# Fitting a nanobody to the SdrP helix-turn-helix domain

How does a protein grip a surface where glutamates sit among alanines, leucines and a proline? Covering nonpolar groups is favorable, but a carboxylate taken out of water needs polar partners in return. That is the problem posed by this site on the crp-type helix-turn-helix domain of SdrP, a transcriptional regulator from Thermus thermophilus.

Target sequence: QRLKNRMAAALLELSETPLAHEEEGKVVLKATHDELAAAVGSVRETVTKVIGELAREGYIRSGYGKIQLLDLK

Starting nanobody: EVQLLESGGGEVQPGGSLRLSCAASGFTLDRHAMSWYRQAPGKQREWVSVITRSGFTLYAESVKGRFTISRDNAKNTLYLQMSSLRAEDTAVYYCAKERSLSRGSKAYWGQGTLVTVKP

All structures and binding changes here come from computer prediction, with nothing measured at the bench. Numbering is sequential along each chain and follows no antibody scheme.

At the start, the binder's CDR2 makes most of the contacts, while framework W47 and CDR3 E98 rest against target P18. Each round applies one or more swaps to the template, the best design so far.

## R53→P/S54→R

Q: In CDR2, R53 forms a salt bridge with target E16, and both R53 and S54 hydrogen-bond to target E13. What happens with proline at 53 and arginine at 54?

A: The pair comes out ahead in the prediction and becomes the template. P53 lies against E13, while R54 forms a salt bridge with it, keeps the backbone hydrogen bond and reaches target A9. Proline may steady the loop, but this round cannot divide the credit.

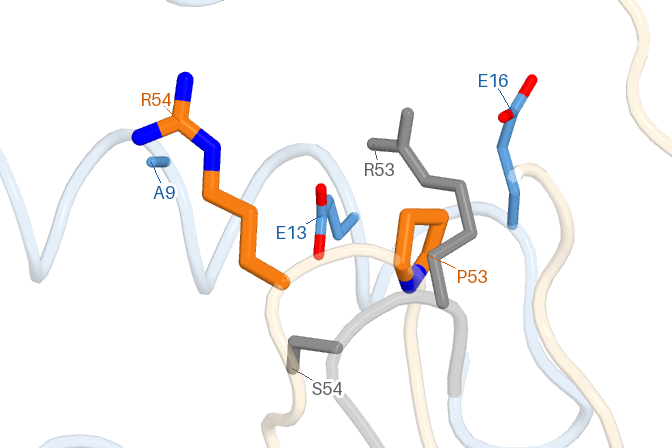
R53→P/S54→R, with old side chains gray, new ones orange, and target A9, E13 and E16 blue. In every panel, a dashed line is a polar contact in that particular model; a bond that most other predictions lack is treated as absent in the text.

## P53→R/F56→E

Q: P53 touches target E13, and its CDR2 neighbor F56 nestles among target R6, A9, A10, E13, A39 and V40. What if both become charged?

A: The result is a far poorer predicted binder, and the template stands. No reliable bound arrangement emerges. Putting a carboxylate in a largely nonpolar patch beside E13 is plausibly costly, though losing the proline may contribute.

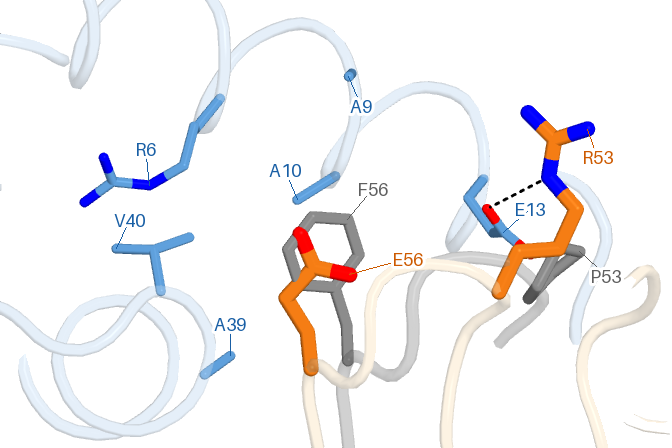
P53→R/F56→E, shown with target R6, A9, A10, E13, A39 and V40.

## P53→R/E98→N

Q: P53 meets target E13, and E98 in CDR3 meets target P18. How do arginine and asparagine fare in their places?

A: They underperform badly in silico and are dropped. R53 regains its salt bridge to target E16 and N98 bonds to that residue's backbone, but binder R54 loses its backbone bond to E13. The new polar contacts may come at the price of a poorly seated CDR2.

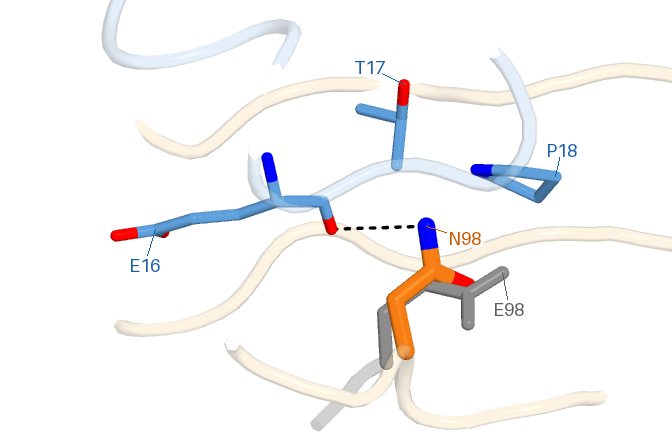
E98→N beside target E16, T17 and P18.

## S102→A

Q: S102 in CDR3 hydrogen-bonds to target E16 through both backbone and side chain. Does its hydroxyl matter?

A: Alanine is probably a poorer predicted binder, so serine stays. Only the backbone bond survives, which suggests that the hydroxyl helps satisfy the carboxylate.

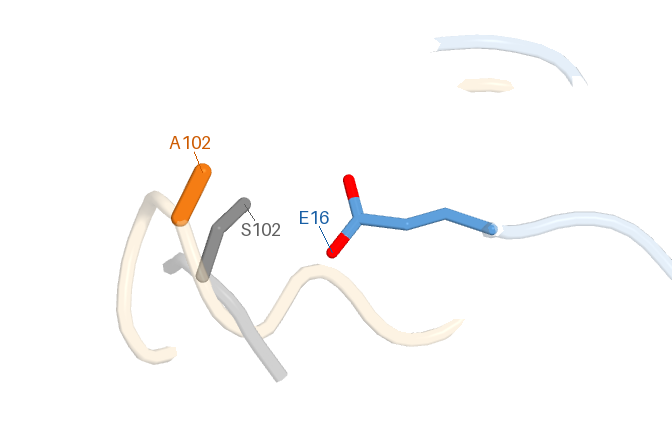
S102→A next to target E16.

## L58→W/L101→H

Q: L58 in CDR2 sits against target L14 and L19, while the backbone of L101 in CDR3 bonds to target E16. What do rings do here?

A: They are predicted to be damaging and are not kept. H101 retains the backbone bond, and W58 adds contact with target A39 and a hydrogen bond to E35. However, binder F56 loses touch with target E13 and V40, so the indole may be crowding it.

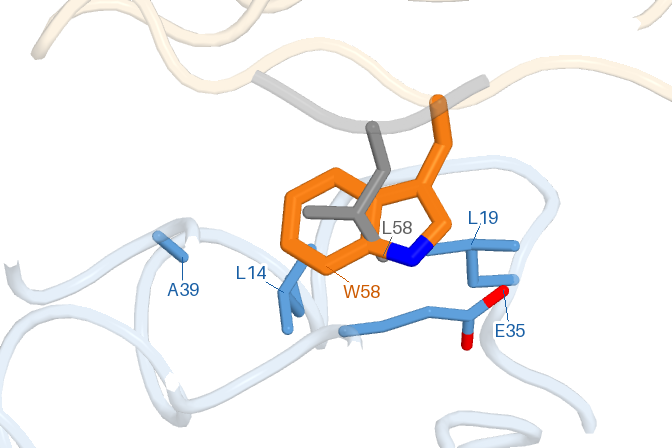
L58→W among target L14, L19, E35 and A39.

## R54→G

Q: R54 in CDR2 touches target A9 and pairs its charge with E13. What if the whole side chain goes?

A: The swap is predicted to be tolerated, with no clear change, and the template keeps R54. Glycine still makes the backbone bond to E13. The salt bridge thus appears dispensable, hinting that proline matters more in the opening pair.

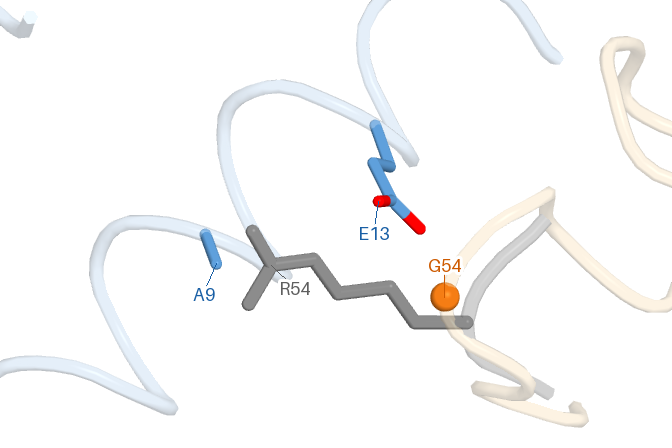
R54→G with target A9 and E13.

## S100→N

Q: S100 in CDR3 hydrogen-bonds to target E16. How does an amide compare?

A: It comes out about level in the prediction, leaving the template unchanged. N100 hardly reaches E16, but binder R99 picks up bonds to the backbone of target E16 and T17, perhaps compensating.

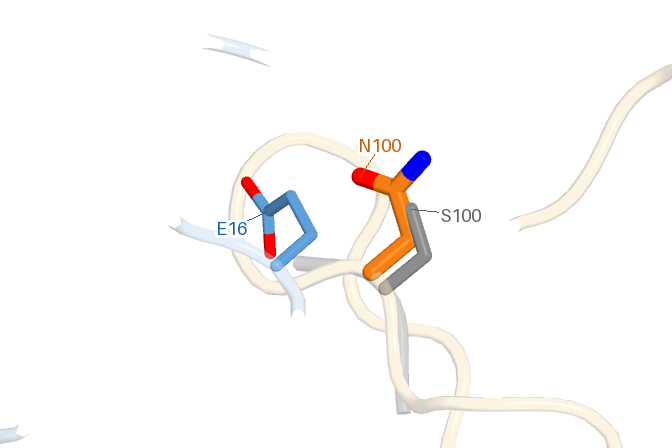
S100→N near target E16.

## S35→L/L58→W

Q: S35 in CDR1 only grazes target P18, and L58 contacts target L14 and L19. What follows from enlarging both?

A: This design is expected to be a weaker binder and is set aside. L35 meets P18, and W58 spreads onto target A31, E35, L36 and A39, yet binder F56 again loses E13. Extra bulk may disturb the existing fit, though neither swap is isolated.

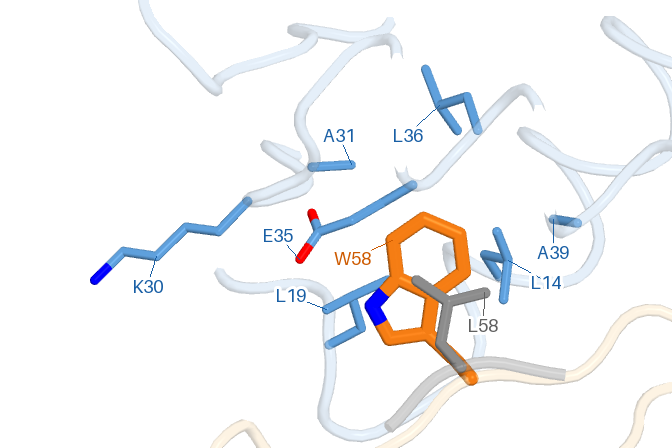
L58→W amid target L14, L19, K30, A31, E35, L36 and A39.

## P53→N/L101→Y

Q: P53 leans on target E13, and the backbone of L101 bonds to target E16. What do asparagine and tyrosine bring?

A: The pair comes out behind in the prediction, so the template holds. N53 makes a backbone bond to E13 and Y101 reaches target E22, while binder R54 and F56 lose target A9 and V40, respectively. A looser CDR2 without proline is one possible reading.

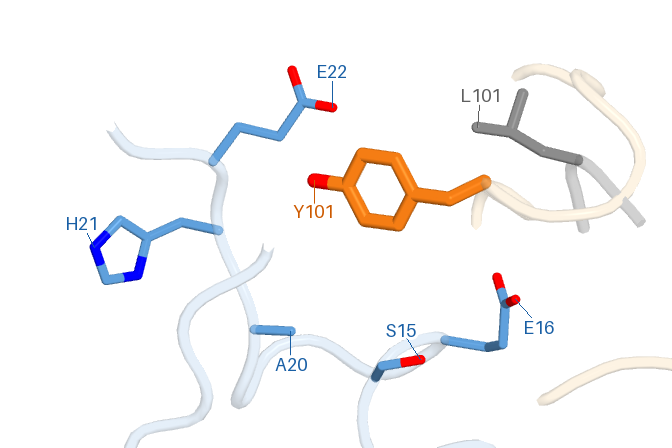
L101→Y alongside target S15, E16, A20, H21 and E22.

## T57→A/S100→P

Q: T57 in CDR2 skims target A39, and S100 bonds to target E16. What happens without either hydroxyl?

A: The swaps are predicted to be tolerated, without a gain, and are not adopted. Both new residues make only marginal contact. Binder S102 loses its bonds to E16 while L101 gains target A20, so the contacts do not readily explain the even result.

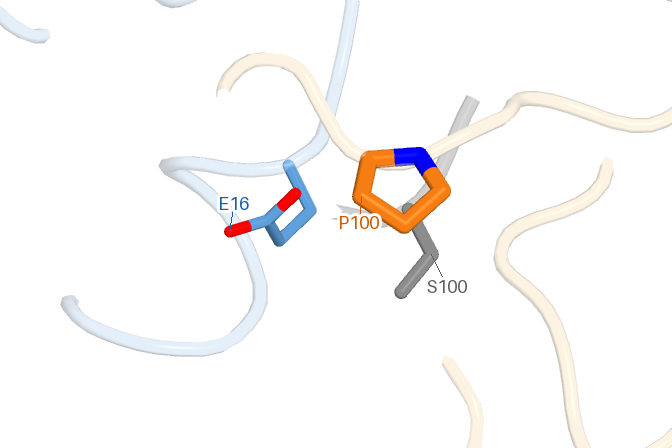
S100→P with target E16.

## S35→I

Q: S35 lies at the edge of contact with target P18. What does a nonpolar side chain do here on its own?

A: It underperforms in silico, and serine remains. I35 reaches P18, but binder W47 loses that contact, and S100 and S102 each lose a bond to target E16. Bulk here seems to displace useful neighbors.

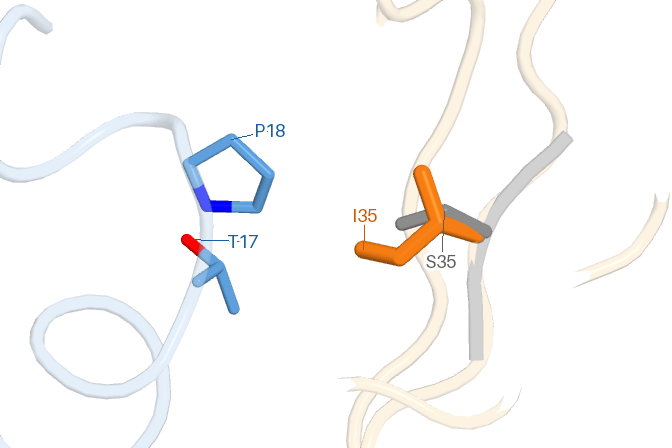
S35→I facing target T17 and P18.

## S35→L/F56→I

Q: S35 brushes target P18, while F56 spans the helical patch from target R6 to V40. How do two aliphatic replacements fare?

A: They are predicted to be severely damaging and are discarded. L35 touches P18, but I56 retains only target A10 and A39. Isoleucine probably cannot cover what the flat ring covers, and bulk at 35 may add to the cost.

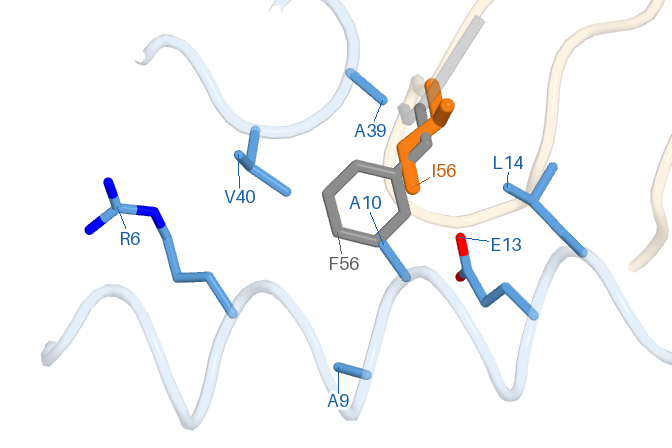
F56→I against target R6, A9, A10, E13, L14, A39 and V40.

## L58→V

Q: L58 rests on target L14 and L19. What comes of shortening it?

A: Valine outperforms leucine in silico and enters the template. It touches the same two leucines, so the contacts do not explain the gain. A compact, beta-branched side chain may suit the binder's strand and fit with less strain.

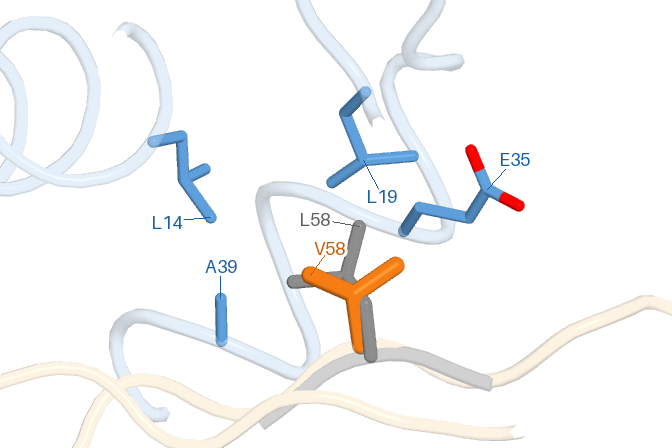
L58→V with target L14, L19, E35 and A39.

## T52→K/P53→H

Q: In CDR2, T52 hydrogen-bonds to target E13 and P53 lies against it. How does this glutamate receive lysine and histidine?

A: The design is expected to be a much weaker binder, and the template is retained. The model cannot place it on the target with confidence. Opposite charge presumably cannot make up for losing a short hydrogen-bond donor, a rigid loop, or both.

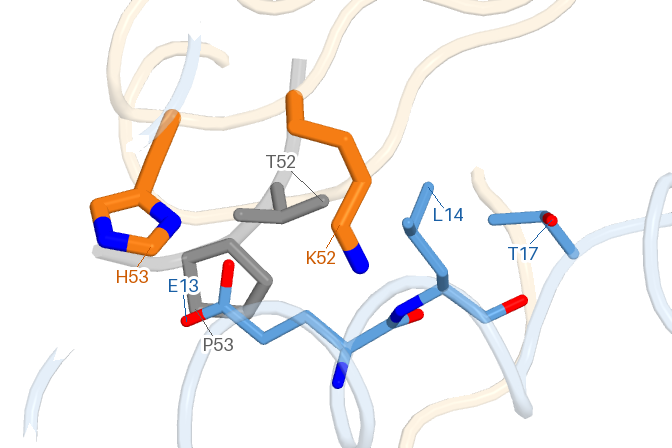
T52→K/P53→H, shown with target E13, L14 and T17.

## S100→P

Q: S100 still bonds to target E16. What does proline do alone, now that the template carries V58?

A: It comes out behind in the prediction, so S100 stays. P100 scarcely contacts E16, and binder L101 trades its backbone bond to E16 for contact with target A20, H21 and E22. Proline may reshape the loop at a cost that depends on context, since it is tolerated alongside T57→A in the earlier template.

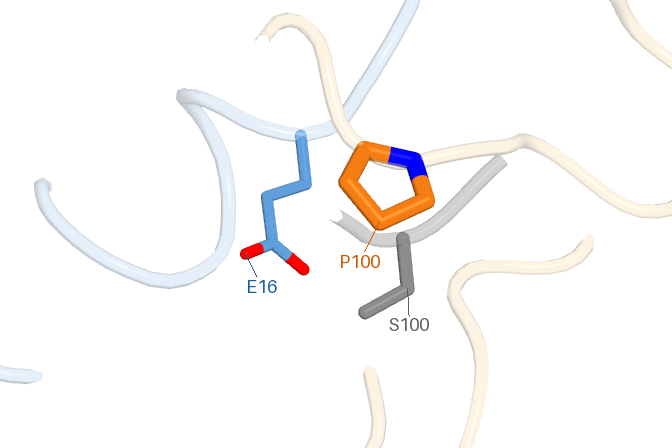
S100→P beside target E16.

## V58→I/E98→D

Q: V58 touches target L14 and L19, and E98 touches target P18. What if one gains a carbon and the other loses one?

A: The pair is predicted to be slightly advantageous and becomes the template. I58 adds target E35, D98 keeps P18, and binder R99 gains bonds to the backbone of target T17 and A20. Fuller packing or a better-settled CDR3 could be responsible.

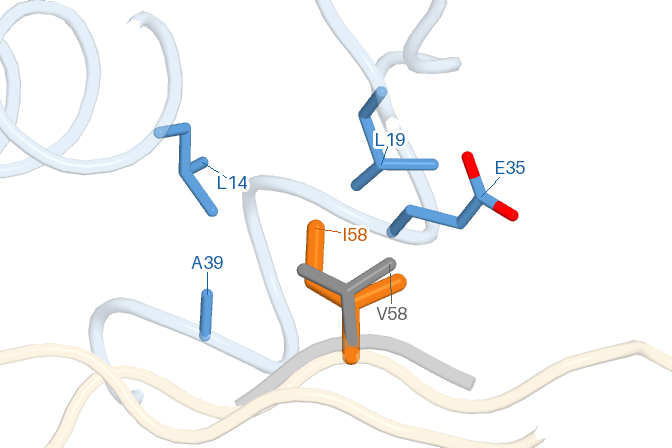
V58→I among target L14, L19, E35 and A39.

## V50→T/F56→Y

Q: In CDR2, V50 contacts target T17, and F56 covers the patch around target A9, A10 and A39. What does a hydroxyl on each do?

A: The design falls far behind in the prediction, and neither swap is kept. T50 touches target T17 and P18. Y56 bonds to the backbone of A39 but gives up the rest of the patch. Satisfying the new hydroxyl may pull the ring out of place, although T50 could share the blame.

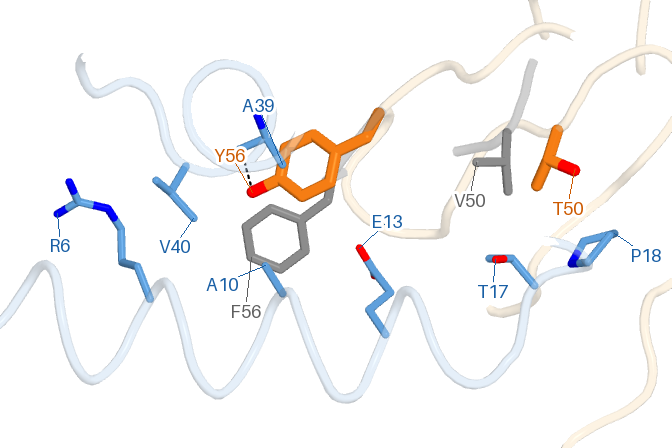
V50→T/F56→Y with target R6, A10, E13, T17, P18, A39 and V40.

## The resulting design

The best design carries R53→P/S54→R/L58→I/E98→D and is a far better predicted binder than the start, with a confidently modelled interface.

Final sequence: EVQLLESGGGEVQPGGSLRLSCAASGFTLDRHAMSWYRQAPGKQREWVSVITPRGFTIYAESVKGRFTISRDNAKNTLYLQMSSLRAEDTAVYYCAKDRSLSRGSKAYWGQGTLVTVKP

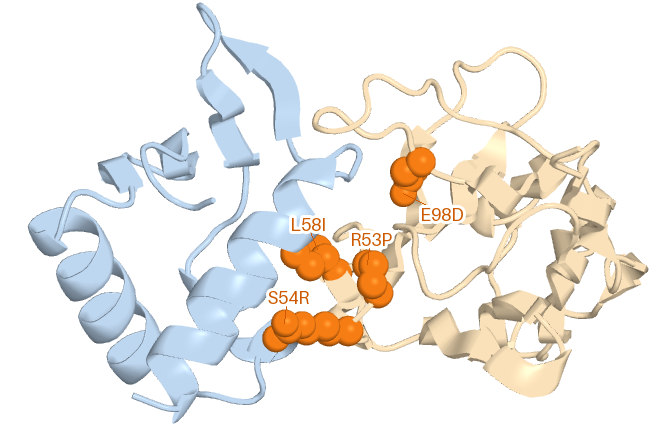
The final complex, with the target pale blue, the binder pale orange and side chains that differ from the start as orange spheres.

## What this target wants

The predictions favor a binder anchored by CDR2, with phenylalanine at 56 across the target's helical patch, and T52, P53 and the backbone of 54 gathered around target E13. Every design that replaces F56 or P53 fares worse, though always with a second swap present. The side chain at 54 appears optional, while 58 does best with valine or isoleucine against target L14 and L19.

In CDR3, they favor hydrogen bonds to target E16 from serines 100 and 102 and the backbone of 101, with D98 beside target P18. They argue against bulk at binder position 35, tryptophan at 58 and polar groups at 56. In these models, a new contact seldom pays when it unseats an existing one.